# Fitting a nanobody to a helical lipoprotein surface

The site on this target, a lipoprotein, mixes hydrophobic side chains with acidic ones along a largely helical surface. A binder must cover the former without stripping the latter of water and leaving them unpartnered. All structures and changes in binding described here are predictions, not measurements.

Target sequence: MKRILLALLFITGAAQAAGQADDLHTCLAWFSTYEQFHQDDYDTGLLKAKLELEMKLSKVYNINQIENALDTPMMESAADKSEETKSNLRYCTNIAKDFIK

Starting nanobody: DVQLVESGGGLVQPGGSLRLSCAASESFFRGRSMAWYRQGPGEQRELVAVITSKGTALYADSVKGRFTISRDNAKNMVYLLMSNLRPEDTAVYYCNRFLLEPWGQGTQVTVSS

In silico complex, binder last:
Amino acid sequence: MKRILLALLFITGAAQAAGQADDLHTCLAWFSTYEQFHQDDYDTGLLKAKLELEMKLSKVYNINQIENALDTPMMESAADKSEETKSNLRYCTNIAKDFIK
Amino acid sequence: DVQLVESGGGLVQPGGSLRLSCAASESFFRGRSMAWYRQGPGEQRELVAVITSKGTALYADSVKGRFTISRDNAKNMVYLLMSNLRPEDTAVYYCNRFLLEPWGQGTQVTVSS
Repeated sequence: MKRILLALLFITGAAQAAGQADDLHTCLAWFSTYEQFHQDDYDTGLLKAKLELEMKLSKVYNINQIENALDTPMMESAADKSEETKSNLRYCTNIAKDFIK
Repeated sequence: DVQLVESGGGLVQPGGSLRLSCAASESFFRGRSMAWYRQGPGEQRELVAVITSKGTALYADSVKGRFTISRDNAKNMVYLLMSNLRPEDTAVYYCNRFLLEPWGQGTQVTVSS
């Protein structure tokens, strides 16, 4: 019980809060990469622009977190058209829409 | 005022090689992902390659296996080694931060017989 509660407080709670903030910056990085490799996807480009604007207006935009996210293997899916591309697009679209509202 | 300067373009025959250079100020360059773009006649500017501050690179499909992006963080330099050049690689090539702006003058690369 003590180890489970401590793990939940340290790992799950902090990871969820850090994961939400990390997910915003990871998805902005992913969208920024995606739009540059897929210039014909106008709707996703608009969503990326809205997400970036809302993050700046909400004062949560952190360029260092975005730069760190760009260095992850996930960004390969932003540059191709694989099944992982489709999955990450769905995931990040949901993250962006939840934050923008 | 001037944040970056591209150089190394020129006239080259098909199959030839060129190495483009991008010199940036430290404040523009430090900790930032950098990219090469190109704009051919009558075309939109397109991404060619990106390199993160830690050296991870991604490439457009049209240049994979032929072009290599690299960086020298001590000198605030980014390079694009272009090999096996084709006429469709003819463009003005630009260097910039991957997370944008403003654009430089570019360097012309012409590939013709």

Residues are numbered sequentially along each chain, not by an antibody scheme. Substitutions are always in the binder, and each variant is made from and compared with the working design, the best so far.

## T52Y/T56K/L99Y

In CDR2, T52 packs against target L70 and D71, and both T52 and T56 hydrogen-bond to that aspartate. In CDR3, L99 touches target I66 and L70. Predicted affinity is much lower with these substitutions. Y52 hydrogen-bonds to target T33, K56 pairs with target E76, and Y99 trades target L70 for S32. Losing the bonds to the aspartate may outweigh these gains.

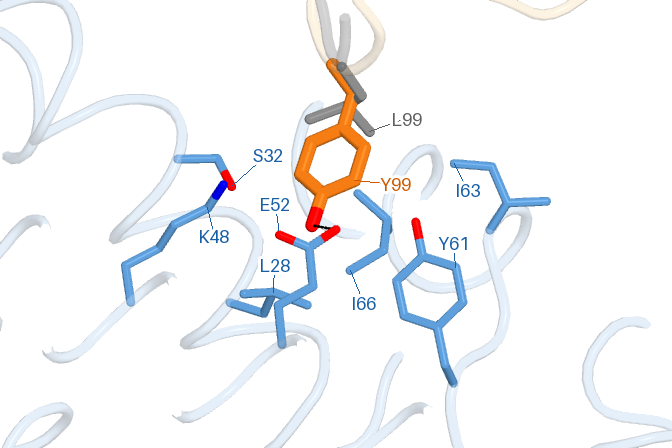
L99Y near target S32, I63 and I66, with the old side chain gray, the new one orange and target residues blue. In every panel, a dashed line is a polar contact in that particular model; only those that persist from model to model count as bonds in the text.

## R32K/T52Q/F98V

R32 in CDR1 touches target I63 and forms a salt bridge with E67. T52 meets target L70 and D71, while F98 lies against target T33, Q36 and L70. The variant has much higher predicted affinity and becomes the working design.

The pose shifts. K32 rests on target E67, V98 on target L70, and Q52 hydrogen-bonds to the backbone of target L70 and T72. Binder S33 leaves target E67 to bond with D71 and the L70 backbone, and binder S53 gains a backbone bond to target D71. This polar network may explain the gain, though no single substitution can be credited.

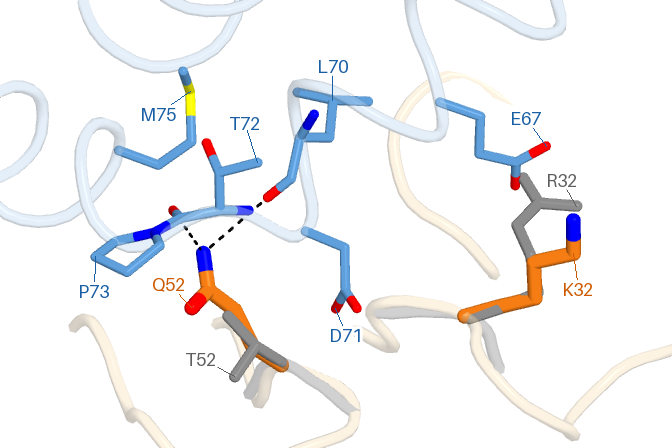
T52Q and R32K near target E67, L70, D71 and T72, with the old binder laid onto the new pose.

## S53N

S53 bonds to target D71 through both backbone and side chain. With asparagine, predicted affinity is essentially unchanged, and serine stays. N53 keeps only the backbone bond, and binder S33 also releases the aspartate. New CDR3 contacts with target Q36, I63 and I66 may compensate.

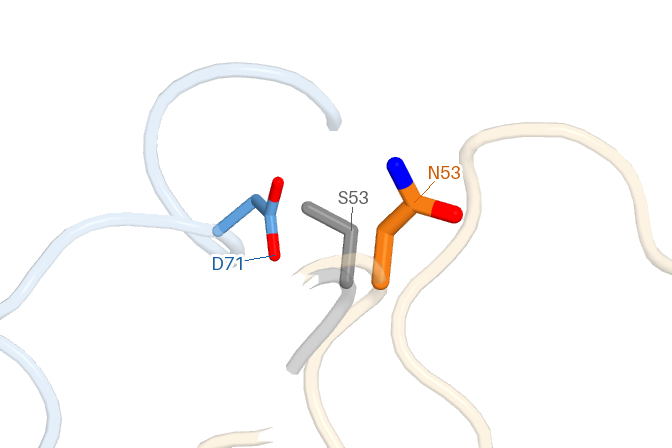
S53N beside target D71.

## K32R/L58V/R97L

K32 touches target E67, R97 forms a salt bridge with it, and L58 covers target F37, M75, E76 and A79. Replacing all three lowers predicted affinity sharply. No reliable pose emerges, so the loss of the R97 charge is only one possible cause.

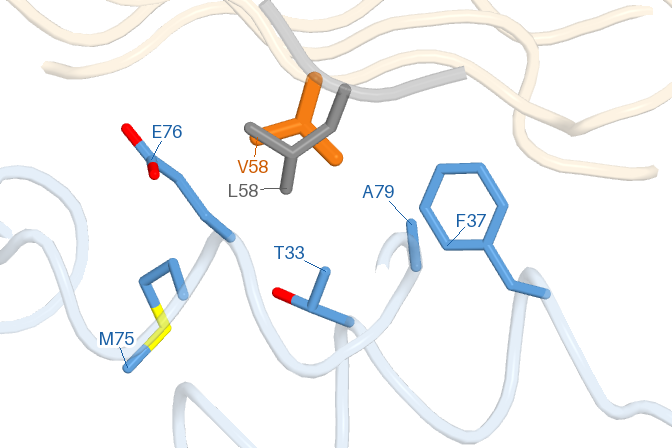
L58V near target F37, M75, E76 and A79.

## L99I

L99 lies against target S32 and L70. Its isomer isoleucine gives higher predicted affinity and joins the working design. I99 contacts target I63, I66 and L70, and the V98 backbone gains a bond to target Q36. Branching closer to the backbone probably suits the shape of this aliphatic patch.

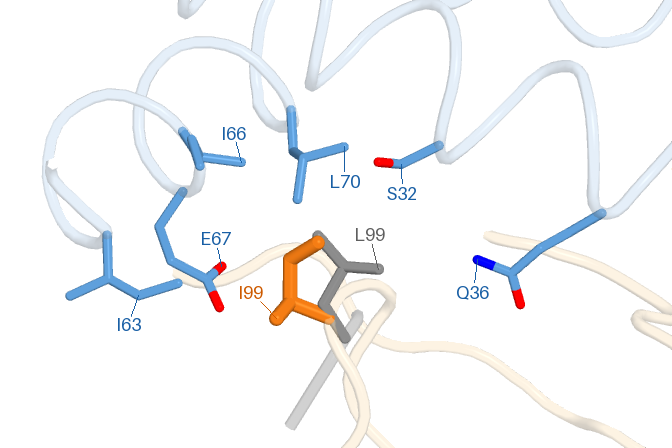
L99I among target S32, I63, I66 and L70.

## I99Y

Tyrosine replaces the isoleucine on target I63, I66 and L70. Predicted affinity is far lower. Y99 keeps those contacts, adds target S32 and hydrogen-bonds to target E52, but binder K32 loses target E67 and binder V98 loses target Q36. The ring seems to make room at its neighbors' expense.

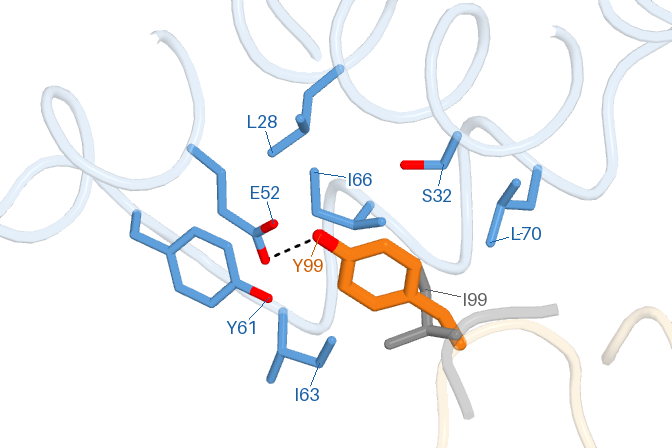
I99Y near target S32, E52, I63, I66 and L70.

## Q52H

Q52 packs on target D71 and bonds to the backbone on either side of it. Histidine brings a large fall in predicted affinity. The pose is uncertain, but a rigid ring may be unable to match the reach and bonding geometry of the flexible amide.

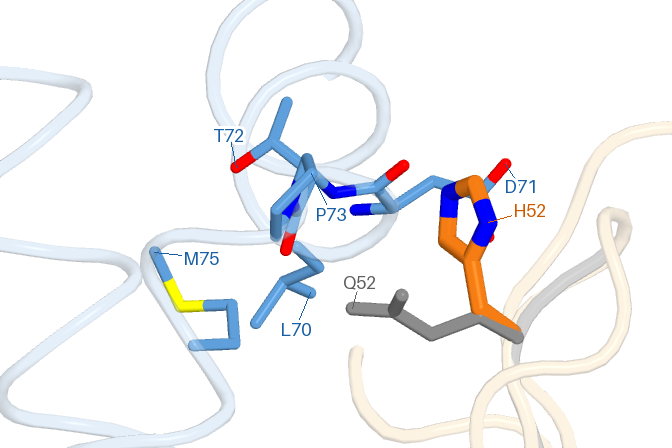
Q52H near target L70, D71 and T72, with the variant laid onto the earlier pose.

## K32E

This substitution reverses the charge of the lysine resting on target E67. Predicted affinity is much lower. There is no dependable pose to inspect, although repulsion between the glutamates is a likely reason.

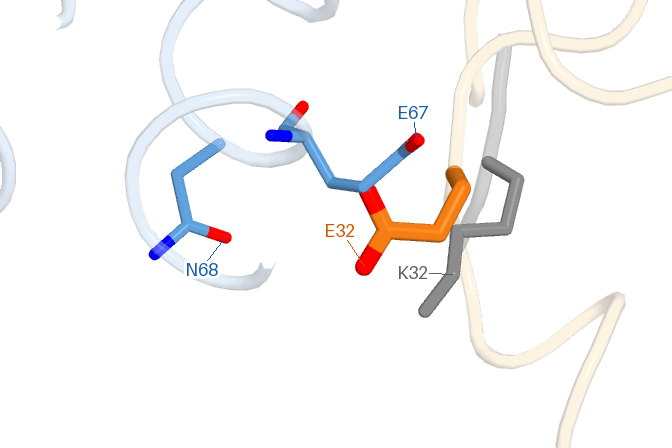
K32E beside target E67 and N68.

## L58P

L58 spans target F37, M75, E76 and A79. With proline here, predicted affinity drops steeply. P58 reaches only target E76 and A79, and binder V98 loses its bond to target Q36. Proline probably leaves the hydrophobic residues uncovered and may also strain the backbone.

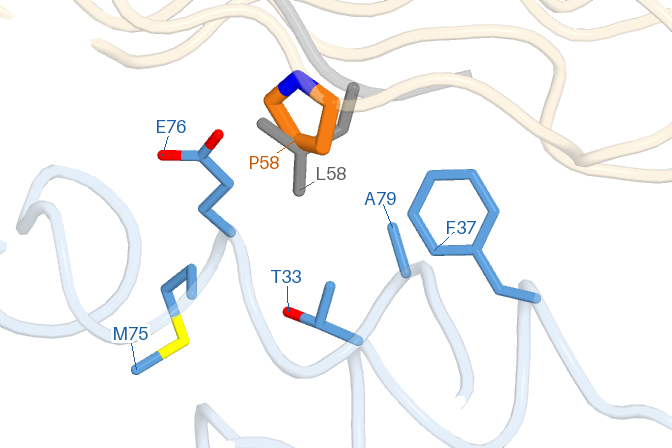
L58P near target F37, M75, E76 and A79.

## S33R/Y59F/V98F

Binder S33 bonds to target L70 and D71, Y59 grazes target F37 and A79, and V98 meets target Q36 and L70. The combination has far lower predicted affinity. R33 reaches target T33 but no longer bonds to D71, and F98 loses the backbone bond to target Q36. Framework Y37 and R45 also lose their bonds to target Q36 and Q39, suggesting that the added bulk displaces the binder.

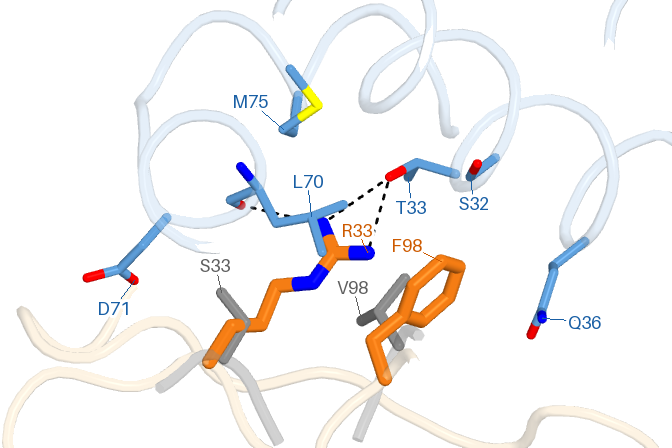
V98F and S33R near target T33, Q36, L70 and D71.

## S33T/Q52T/I99L

Binder S33 and Q52 hold the target stretch from L70 to T72, and I99 covers the aliphatic patch. Predicted affinity is much lower, with no trustworthy pose. Leucine at 99 has already proved less favorable, and threonine at 52 may be too short for the backbone bonds, but the effects cannot be separated.

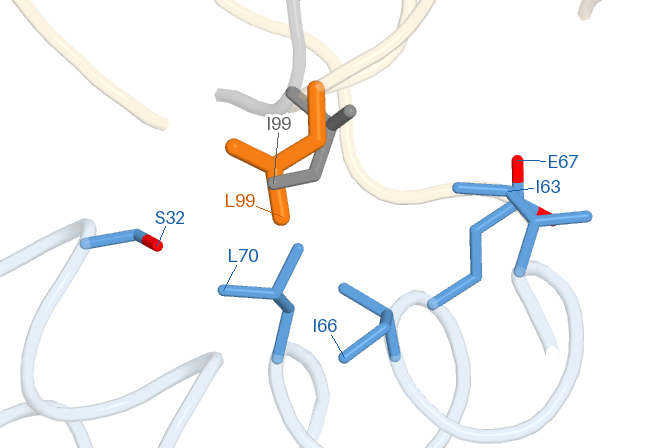
I99L near target I63, I66 and L70.

## K32T/S33P/R97S

K32 and R97 face target E67, while binder S33 bonds to target L70 and D71. Here predicted affinity falls a long way. The pose is unresolved, but removing the positive charges and the serine hydroxyl plausibly leaves the acids without important partners.

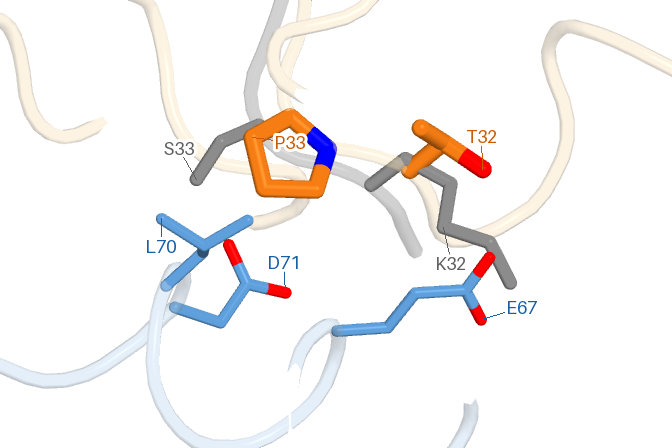
S33P and K32T near target E67, L70 and D71.

## T56Y

T56 packs against target E76. Tyrosine gives much lower predicted affinity. Its ring lies on target P73 instead, an exchange that does not readily explain so large a loss.

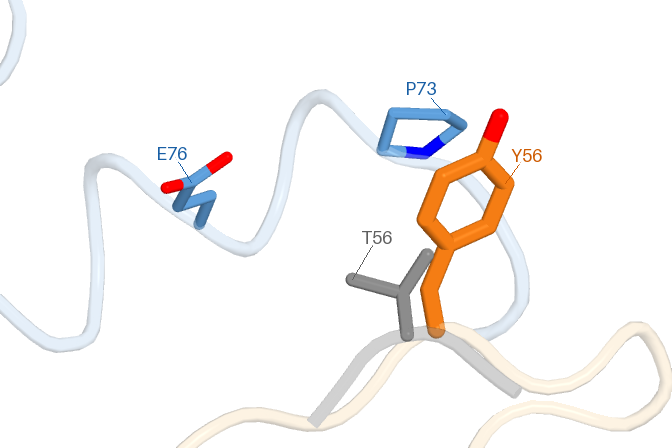
T56Y near target P73 and E76.

## S53G/L58G/I99V

S53 bonds to target D71, L58 covers target F37 and M75, and I99 sits on target I63, I66 and L70. Shortening them together makes predicted affinity far lower. No pose is well defined; presumably too much packing surface disappears, and the glycines may loosen CDR2.

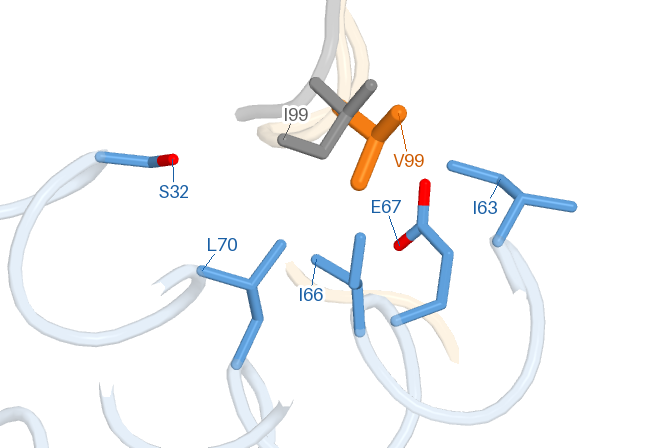
I99V near target I63, I66 and L70, with the variant laid onto the earlier pose.

## L58V

Valine alone now replaces the leucine on target F37, M75, E76 and A79. Predicted affinity is lower, though less severely than with proline. V58 keeps each contact except target M75, which suggests that leucine's extra length matters.

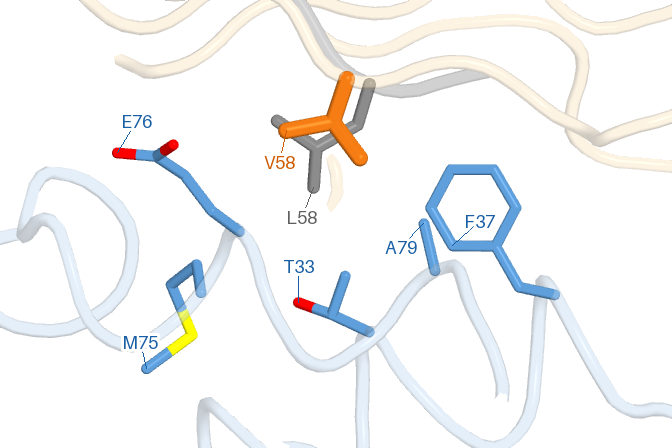
L58V near target F37, M75 and A79.

## I99S

A small polar side chain replaces the isoleucine on target I63, I66 and L70. The result is much lower predicted affinity. S99 leaves the patch and bonds to target E67, while binder E101 comes close to that like charge. Backbone bonds to target Q36 and Q39 also disappear. The new hydrogen bond appears to be a poor substitute for hydrophobic packing.

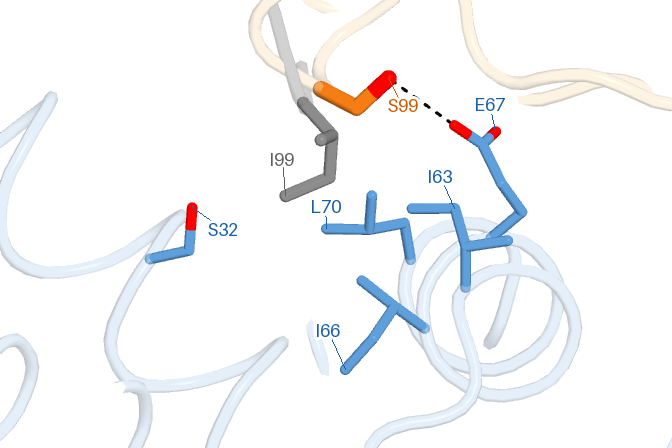
I99S near target I63, I66, E67 and L70.

## Q52T/T56S/L58Y

Q52 bonds to the backbone of target L70 and T72, T56 touches target E76, and L58 covers the patch around target F37. Predicted affinity declines greatly. Without a credible pose, lost reach at 52 and crowding at 58 remain conjectures.

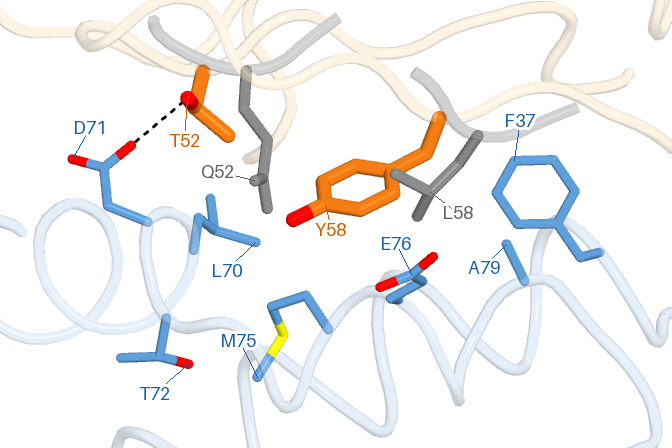
L58Y and Q52T near target F37, L70, T72 and M75.

## G31K/S33R/L58V

G31 only brushes target D71, binder S33 bonds to it and to target L70, and L58 spans target F37, M75, E76 and A79. This variant is far lower in predicted affinity. K31 adds little, R33 again bonds to target T33 instead of D71, and V58 loses target M75 and A79. Binder K32 gains a salt bridge to target E67, but Q52 loses its bond to target L70 and the framework bonds to target Q36 and Q39 break. Both R33 variants lose those framework bonds, hinting that arginine is too large here.

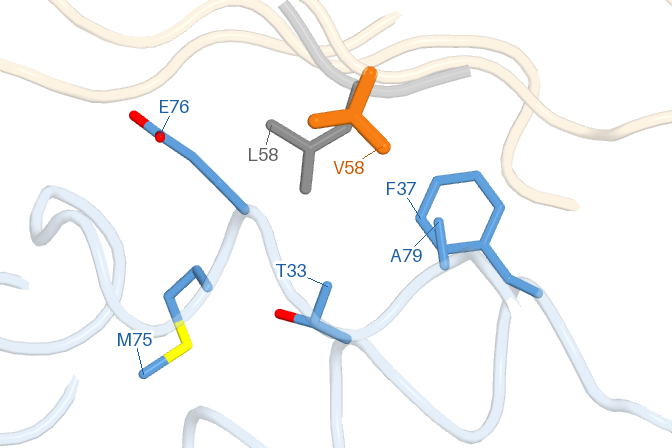
L58V near target F37, M75, E76 and A79.

## L58K/V98W/I99F

L58 covers the patch around target F37, V98 meets target Q36 and L70, and I99 packs on target I63, I66 and L70. Predicted affinity is much lower. K58 forms a salt bridge with target D80 but loses M75, W98 bonds to target Q36, and F99 leaves target I63 and I66. The framework bonds to the target glutamines are also lost, perhaps because the rings prevent a close approach.

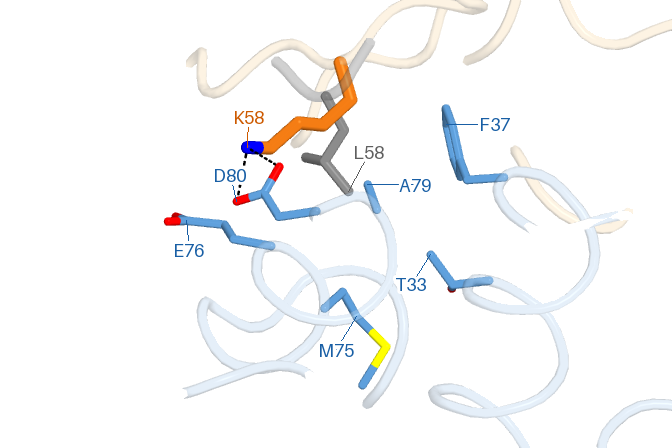
L58K near target F37, M75, E76 and D80.

## The resulting design

The best design is R32K/T52Q/F98V/L99I, with much higher predicted affinity than the starting nanobody and a confidently modelled interface.

Final sequence: DVQLVESGGGLVQPGGSLRLSCAASESFFRGKSMAWYRQGPGEQRELVAVIQSKGTALYADSVKGRFTISRDNAKNMVYLLMSNLRPEDTAVYYCNRVILEPWGQGTQVTVSS

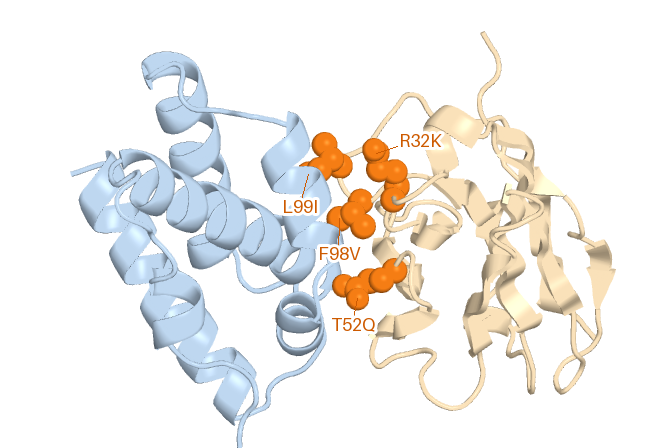
The whole final complex, with the target pale blue, the binder pale orange and side chains that differ from the start as orange spheres.

## What the target asks of a binder

The predictions favor well-fitted aliphatic side chains on the hydrophobic patches: isoleucine at 99 against target I63, I66 and L70, and leucine at 58 across target F37 and M75. Valine at 98 accompanies them, though it is never tested alone.

Between the patches, the favored pattern is glutamine at 52 reaching the target backbone, with serines at 33 and 53 bonding to target D71; asparagine is tolerated at 53. Binder K32 and R97 supply positive charge beside target E67, T56 rests on target E76, and framework Y37 and R45 hold target Q36 and Q39.

The substitutions to avoid are an acid at 32, histidine at 52, tyrosine at 56, shorter side chains at 58, and tyrosine or serine at 99. Bulky residues at 33 and 98 are suspect, although seen only in combinations. In these models, a new salt bridge or hydrogen bond does not make up for disturbing the close fit around it.